Client: The target is the bacterial small ribosomal subunit protein bS20. What sort of site does it offer a nanobody?

Consultant: A helical surface rich in arginine, mixed with nonpolar side chains and small polar ones. All the structures and binding outcomes we discuss are computed predictions, not measurements.

Client: Here is the target sequence: MPNTRSAAKRVRSSQARRLYNRSIKSRVRTLVKKFEQAVQSGEKELAVERYRAAASALDKAAAKGVVHKNLAARKKSRMATKLASLA

And here is the starting nanobody: QVQLVESGGGLVQPGGSLRLSCAASGFLSGTTQESWVRQAPGEGFEWVSSIFGDGFTNDGDSAKGRFTTSRDDAKNTLYLQMSNLQPEDTGVYYCATIRFSPGGELPVSWGQGTQVTVSS

This is the structural model for those sequences.
């Protein structure tokens, strides 16, 4: 039995945080994109629903240390401005 | 301790399709994410896709539009449907269960991997 399990475990543990962060950031990005698409299409009720989902994902990502709290706060503020501009 | 066994890899031609399976000994209560990860020869690990506890799925840039991740809870099995495969998709594919720990630790279980080879 080669020593690959022990070495692979350490490499995978080191990489696991990076891969987890990528998956969380990707989820945030997708939810923000869906919000922006709803705003672009003028669908106010859908945009409100998607704002809440994206904002929640940003807050959770910040709580987990995946994104900086200041980044999450700025993004939410910019999204809220876009939402408010919708008639 | 969760045990993961990948299967379904093989040799395919460019443009071909494969479905990978990941059989689990059980998904722990509190597990929030199942992921597919791959490693090309001589490269580091690349995140391919994830499915979250609420059913949300997403994928990495290289997999976008070509791979679909799903889960069959009755069988405790994760699937990766791959289409339009290209030589750059060649590598060992692993499934992983990823949990967020309140203590900041990230417990991860990995399978042994299944080889996917796309001939040019």

How do they meet?

Consultant: Numbering runs sequentially along each chain, with no antibody scheme. The binder's framework residues V37, F45, W47, Y94 and W110 lie along the target from V11 to S26. CDR3 covers target A16, R17 and Y20, CDR1 reaches target Y20 and S23, and CDR2 spans target S23 to L31. Each round makes its swaps in the best design so far.

Client: Binder L106, in CDR3, rests against target R17 and Y20. If we swap in L106W, does the binder hold onto the target any differently?

Consultant: Yes, it is predicted to lose some hold, so leucine stays. Tryptophan meets the same target residues, and binder N58 adds contact with target S26 and R27. Those contacts don't explain the decline.

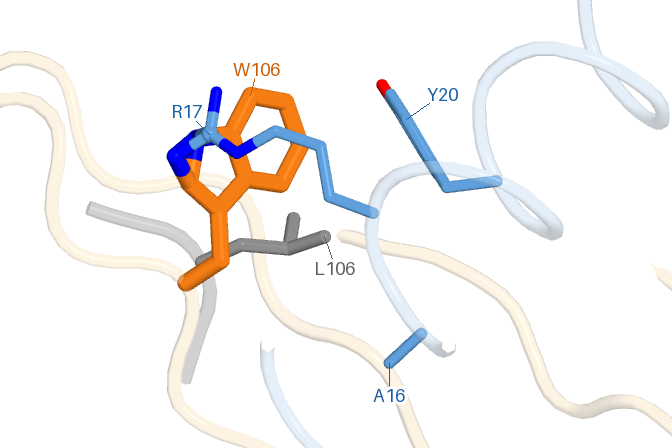
L106W beside target A16, R17 and Y20, with the old side chain gray, the new one orange and target residues blue. Throughout, dashed lines are the polar contacts of just the one model drawn; the text goes by what most predictions agree on, which may be fewer bonds.

Client: Binder F56, in CDR2, lies against target R27, T30 and L31. True or false: F56E would boost affinity.

Consultant: False; predicted affinity stays about level, and the swap is not kept. Glutamate gives up the ring's contacts and forms a salt bridge with target K34, while binder N58 moves its hydrogen bond from the backbone of target S23 to that of S26. The new charge pair may roughly repay the lost packing.

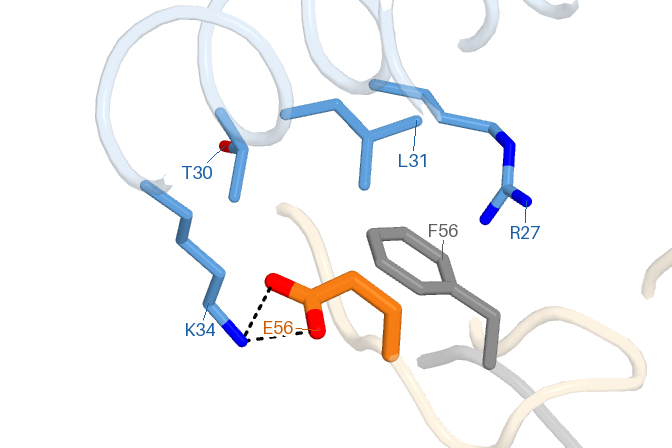
F56E with target R27, T30, L31 and K34.

Client: Binder Q33, in CDR1, touches target Y20 and hydrogen-bonds to S23, while binder D54, in CDR2, forms a salt bridge with target R27. Would dropping Q33D plus D54Q from the panel mean missing a better binder?

Consultant: No, drop it; predicted binding declines sharply. No reliable bound arrangement emerges. Glutamine lacks the charge for the salt bridge, and aspartate may be too short to replace Q33, but the two effects can't be separated.

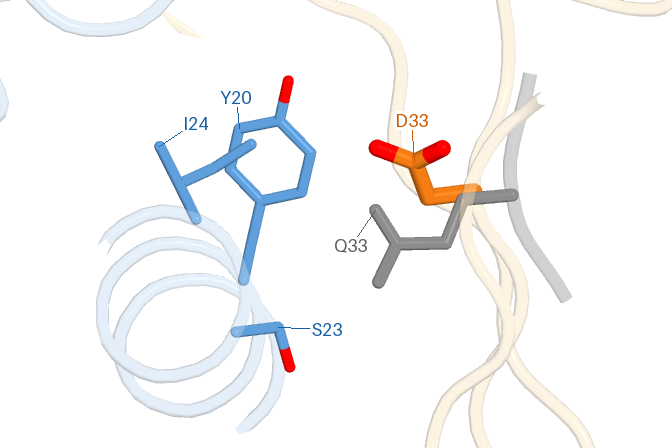
Q33D with target Y20, S23 and I24.

Client: Binder S50, in CDR2, only grazes target S23. After S50Q, does the binder bind more or less avidly?

Consultant: Far less avidly, the prediction suggests, so serine stays. The binder can no longer be placed with confidence. Serine probably occupies a tight space facing the helix, where a longer side chain won't fit.

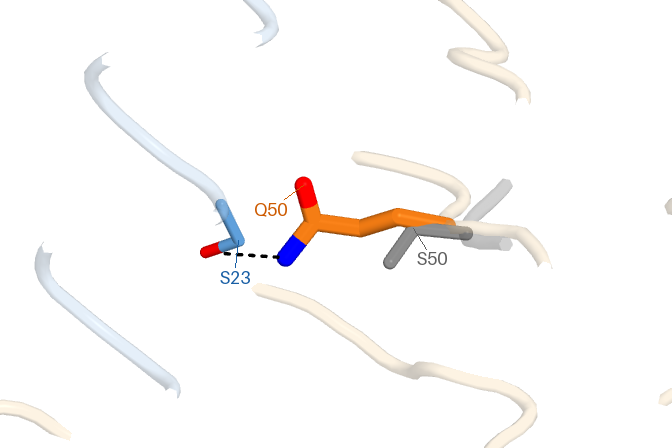
S50Q with target S23.

Client: Consider Q33I with G104E. Binder Q33 meets target Y20 and S23, and the backbone of binder G104, in CDR3, hydrogen-bonds to target R17. Does the pair raise, lower or preserve binding?

Consultant: It lowers predicted binding greatly and is set aside. There is no dependable complex to inspect. Isoleucine's branch near the backbone may fit poorly, or the loop may need glycine's flexibility.

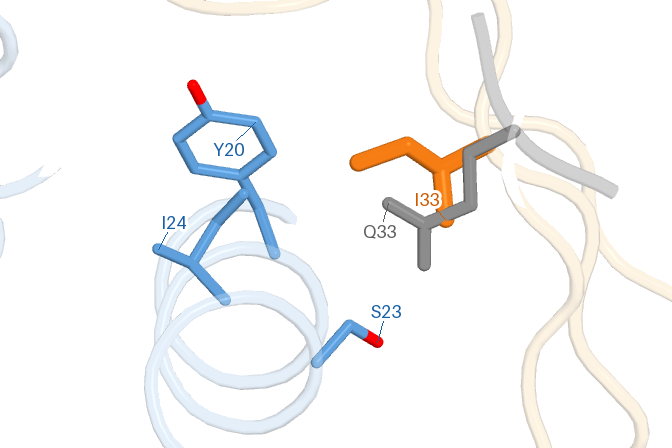
Q33I with target Y20, S23 and I24.

Client: Binder V108, in CDR3, sits against target A16. Would V108S be a stronger or a weaker candidate?

Consultant: Stronger, by the prediction, so V108S joins the best design so far. Serine has no lasting target contact itself. Elsewhere, binder Y94 and W110 reach target A7, and binder F45 trades target Q15 for L19. The smaller side chain may let the framework settle better along the helix.

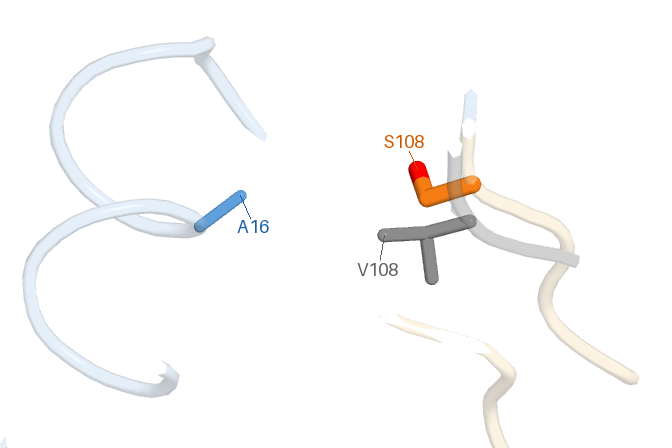
V108S with target A16.

Client: In that design, binder Q33 hydrogen-bonds to target S23, and binder L106 touches target A16. If we swap in Q33M and L106D, does the hold change?

Consultant: Yes, the modelled hold is much weaker, and neither swap is kept. The binder's position becomes uncertain. Putting a charge against a nonpolar alanine could be costly, though methionine may share the blame.

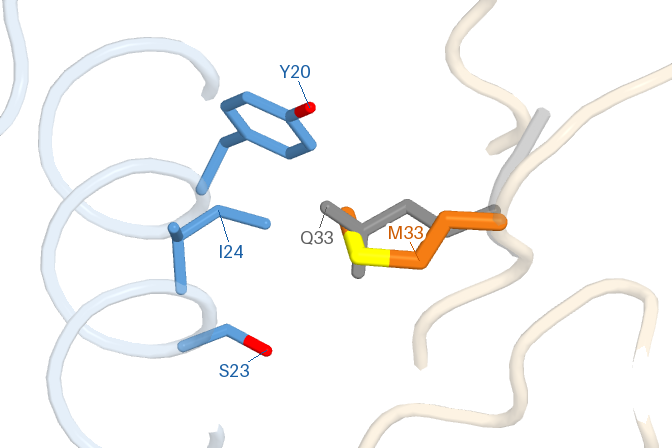
Q33M with target Y20, S23 and I24.

Client: Binder F52, in CDR2, leans on target I24 and R27, and binder Q33 has its bond to target S23. True or false: Q33Y with F52N would boost affinity.

Consultant: False; predicted affinity falls steeply, so both are discarded. No convincing pose appears. Asparagine offers little of phenylalanine's nonpolar surface, and tyrosine may crowd the helix, so either could be responsible.

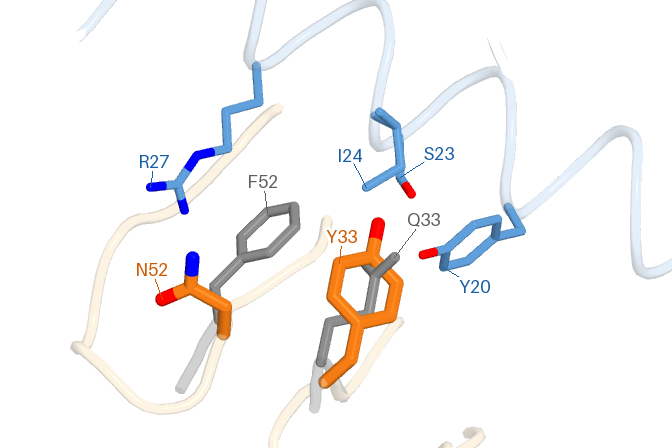
Q33Y and F52N laid onto the earlier design's pose, with target Y20, S23, I24 and R27.

Client: Binder S50 brushes target S23, and binder F56 covers target R27, T30 and L31. If I leave out S50R plus F56A, do I miss a better binder?

Consultant: No, leave it out; computed binding is far poorer, with no trustworthy structure. Arginine brings bulk and positive charge toward an already basic helix, while alanine removes a ring's worth of packing. Both plausibly hurt.

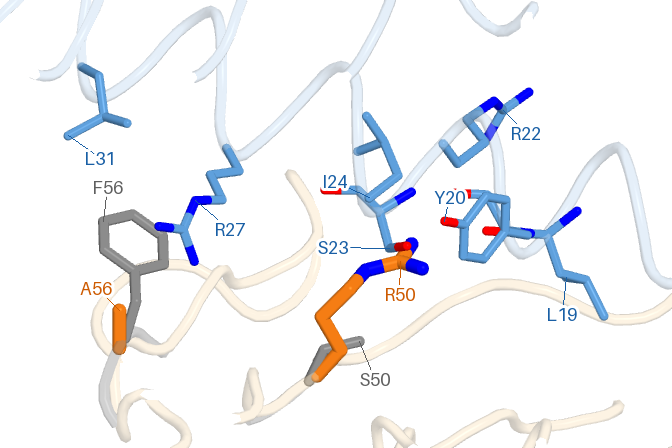
S50R and F56A laid onto the earlier design's pose, with target residues including S23, R27 and L31.

Client: Binder N58, in CDR2, hydrogen-bonds to target S26 and the backbone of S23. Binder F100, in CDR3, lies against target R17 and Y20. After N58K and F100Q, is binding more or less avid?

Consultant: Less avid, as modelled, so we keep neither. Lysine lies along target S26 and T30 without the old hydrogen bonds, and glutamine only skims target K64. The pose shifts, and the framework loses touch with target A7 and A8. Lost aromatic packing or added positive charge could each contribute.

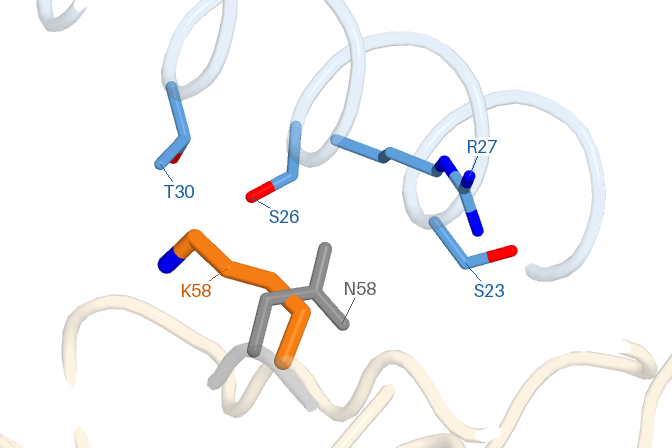
N58K with target S23, S26, R27 and T30.

Client: Consider N58V with G103S. Binder N58 has those bonds to target S23 and S26, while binder G103, in CDR3, has no regular partner. Is binding raised, lowered or preserved?

Consultant: Preserved, in the prediction, so the best design so far stands. Valine nestles against target S26 and R27, and the new serine stays unengaged. Binder F56 also reaches target K34, and binder I98 reaches target L19. Packing seems able to stand in for asparagine's hydrogen bonds.

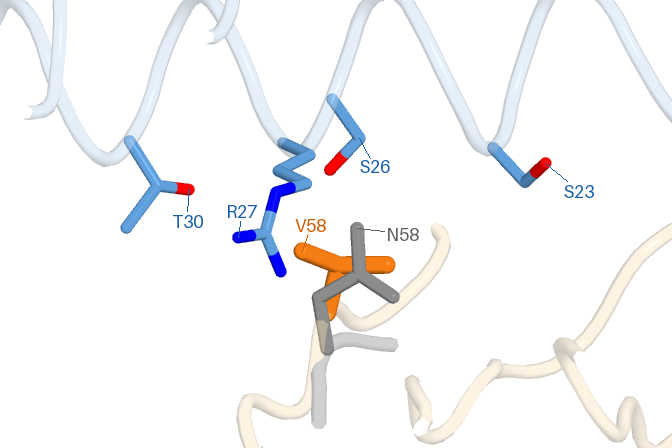
N58V with target S23, S26, R27 and T30.

Client: Binder S50 lightly contacts target S23, and binder D54 pairs with target R27. Would S50A with D54E make a stronger or a weaker candidate?

Consultant: A much weaker one is predicted, and it is passed over. Although both swaps are conservative, no clear binding mode remains. Glutamate keeps the charge but may overshoot the arginine, or the serine hydroxyl may matter more than its faint contact suggests.

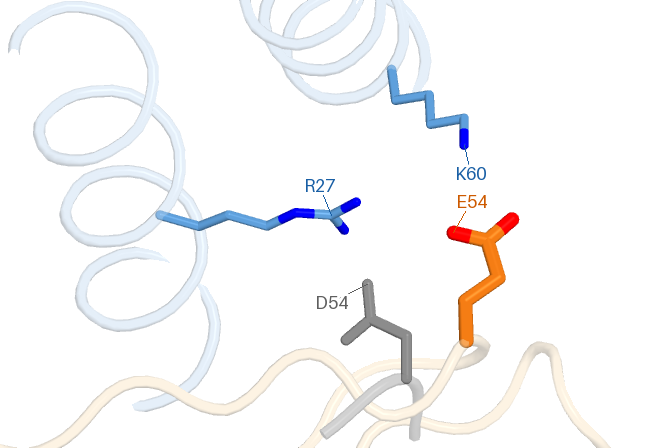
D54E with target R27 and K60.

Client: Binder Q33 bonds to target S23, and binder F56 rests on target R27, T30 and L31. With Q33Y and F56E swapped in, does the binder hold on any differently?

Consultant: Yes, it is expected to lose much of its hold, so both go. Its placement is unreliable. F56E alone is about neutral in the starting design, which casts suspicion on the bulky tyrosine, although the background now includes V108S.

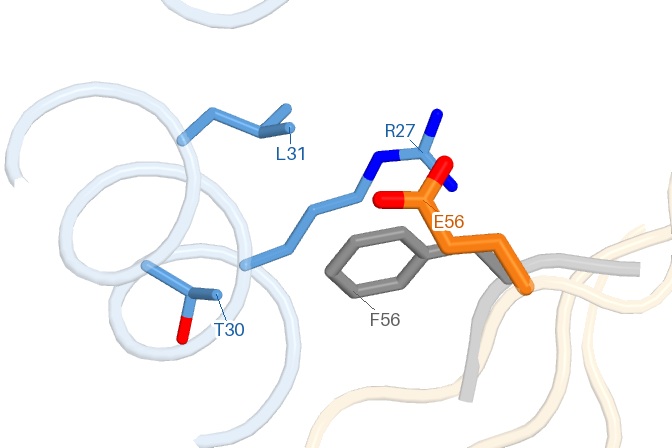
F56E laid onto the earlier design's pose, with target R27, T30 and L31.

Client: Back to binder S50 and its glancing contact with target S23. True or false: S50K would boost affinity.

Consultant: False; computed affinity drops a long way, and serine remains. No well-defined complex results. Neutral glutamine does similar damage, so size is a likelier common cause than charge.

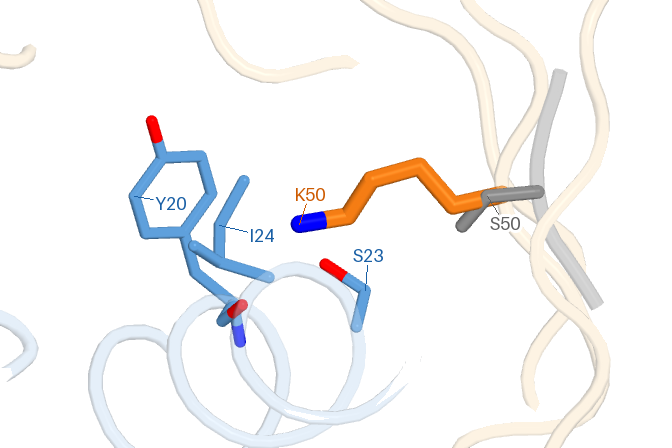
S50K laid onto the earlier design's pose, with target Y20, S23 and I24.

Client: Binder D54 bridges to target R27, and binder N58 bonds to target S23 and S26. Would dropping D54Y plus N58Q cost us a better binder?

Consultant: No, drop it; predicted binding declines severely, leaving no credible pose. Tyrosine cannot form the salt bridge, and glutamine's extra length may misplace its amide. This pair doesn't show which matters more.

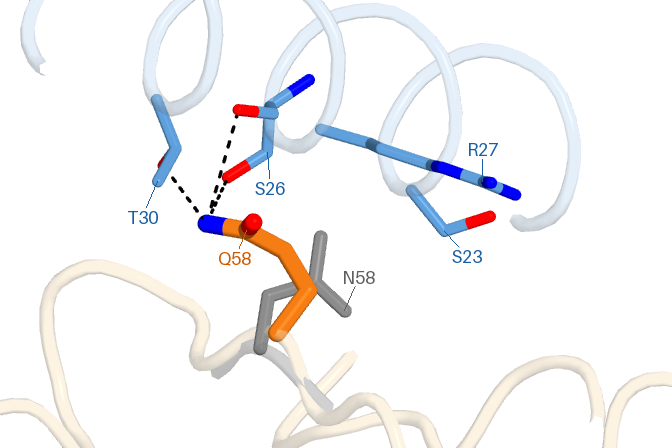
N58Q with target S23, S26, R27 and T30.

Client: Binder D54 pairs with target R27, and binder F100 touches target R17 and Y20. After D54N and F100L, does the binder bind more or less avidly?

Consultant: Much less avidly, according to the prediction, so neither carries forward. Asparagine makes no stable contact, while leucine meets target Y20 and K64. Among other changes, binder F52 loses target I24 and the framework loses target A7. Asparagine is close to aspartate in shape, so the missing charge is a plausible cause, though F100L may contribute.

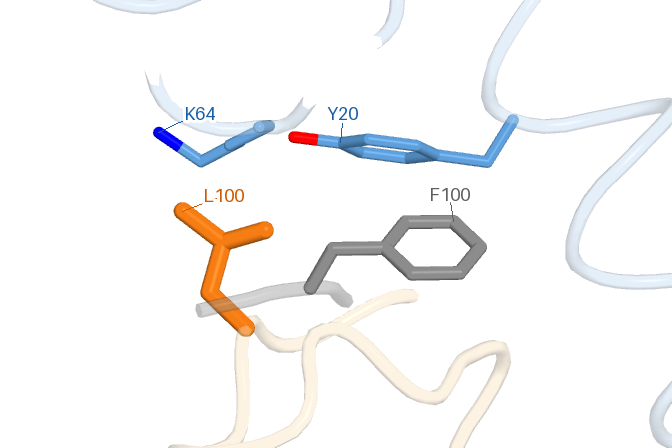
F100L with target Y20 and K64, the old binder laid onto the new pose.

Client: Consider Q33L with N58V. Binder Q33 hydrogen-bonds to target S23, and binder N58 to target S26 and the S23 backbone. Does this raise, lower or preserve binding?

Consultant: It raises predicted binding, and both swaps join V108S in the best design so far. Leucine presses against target S23, and valine against target S23, S26 and R27. The pose shifts: binder S50 now hydrogen-bonds to target S23, binder F52 touches it too, and binder I98 reaches target A16, while a few framework contacts lapse.

Nonpolar side chains may be enclosing the target serine while S50 satisfies its need for a polar partner. The level result for N58V with G103S hints that leucine matters, but neither swap is tested alone. Nor is being nonpolar a guarantee, since isoleucine and methionine at binder position 33 fare badly alongside other swaps.

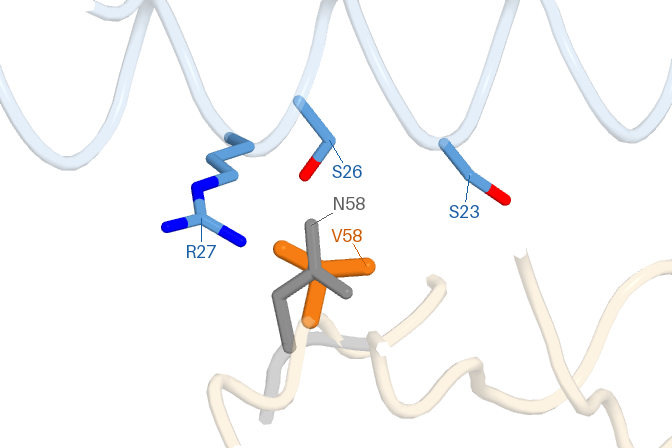
N58V with target S23, S26 and R27.

Client: Binder F100 now rests on target Y20. Would F100V be a stronger or a weaker candidate?

Consultant: Neither; it is predicted to be about equivalent, so phenylalanine stays. Valine still touches target Y20, suggesting that this contact doesn't require an aromatic ring.

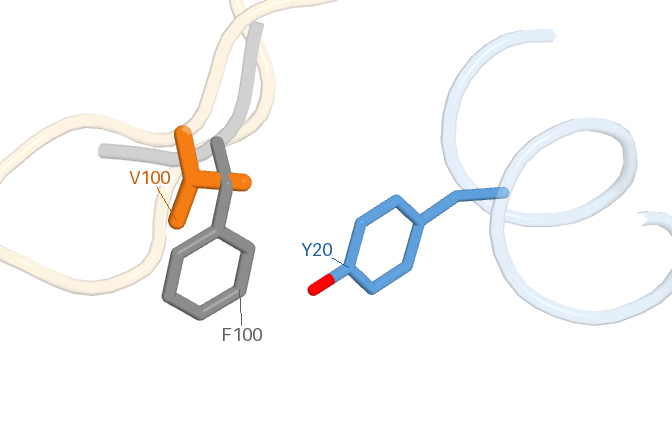
F100V with target Y20.

Client: Binder T31, in CDR1, has no persistent contact with the target. If we swap in T31I, is the hold any different?

Consultant: Not really; the modelled hold is much as before, and threonine stays. Isoleucine also finds no steady partner, which probably explains the indifference, although binder F100 picks up target K64.

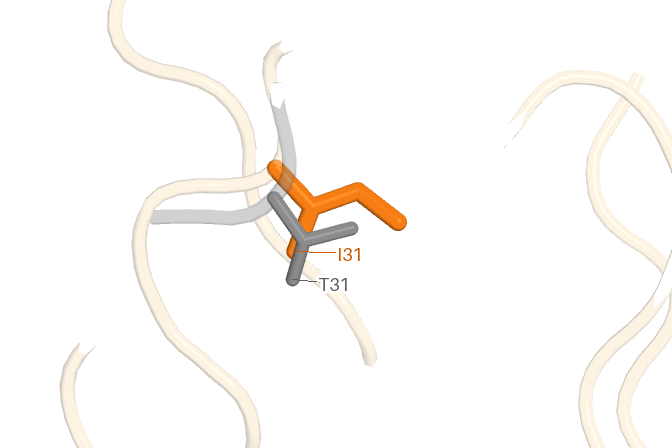
T31I, with no target residue near enough to be drawn.

Client: Which design is best overall?

Consultant: The one carrying Q33L, N58V and V108S. It is predicted to bind far better than the start, and its interface is modelled with confidence.

Its sequence is: QVQLVESGGGLVQPGGSLRLSCAASGFLSGTTLESWVRQAPGEGFEWVSSIFGDGFTVDGDSAKGRFTTSRDDAKNTLYLQMSNLQPEDTGVYYCATIRFSPGGELPSSWGQGTQVTVSS

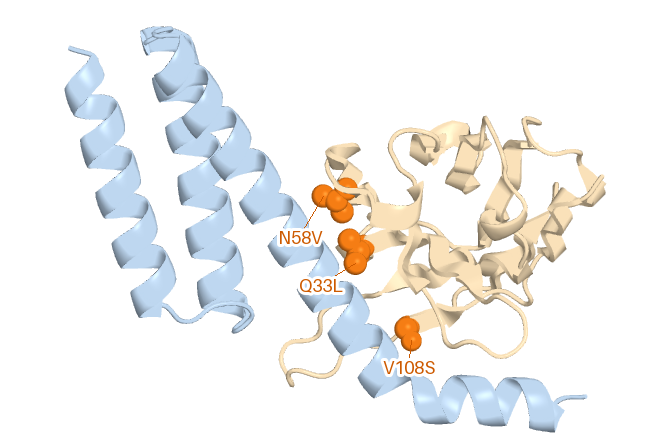
The whole final complex, with the target pale blue, the binder pale orange and the side chains that differ from the start as orange spheres.

Client: So what does this target want from a binder?

Consultant: The predictions favor a largely nonpolar face along the helix, with a few well-placed polar groups. Around target S23, S26 and R27, that means binder L33 and V58 together, with a small serine at binder position 50 supplying a hydrogen bond. Target R27 pairs with binder D54 and is flanked by binder F52 and F56, whose rings also cover target I24, T30 and L31.

Toward the other end, binder V37, W47 and I98 gather around target L19, binder L106 and F100 meet target Y20, the backbone of binder G104 bonds to target R17, and binder W110 lies against target R12. Within the binder, serine is favored over valine at 108, and there appears to be room for isoleucine at 31, valine at 100 and, at least in the starting design, glutamate at 56.

The predictions argue against long side chains at binder position 50, tryptophan at 106 and probably tyrosine at 33. They also favor leaving D54 alone: every variant replacing it fares far worse, even with glutamate, although each carries a second swap that may share the blame.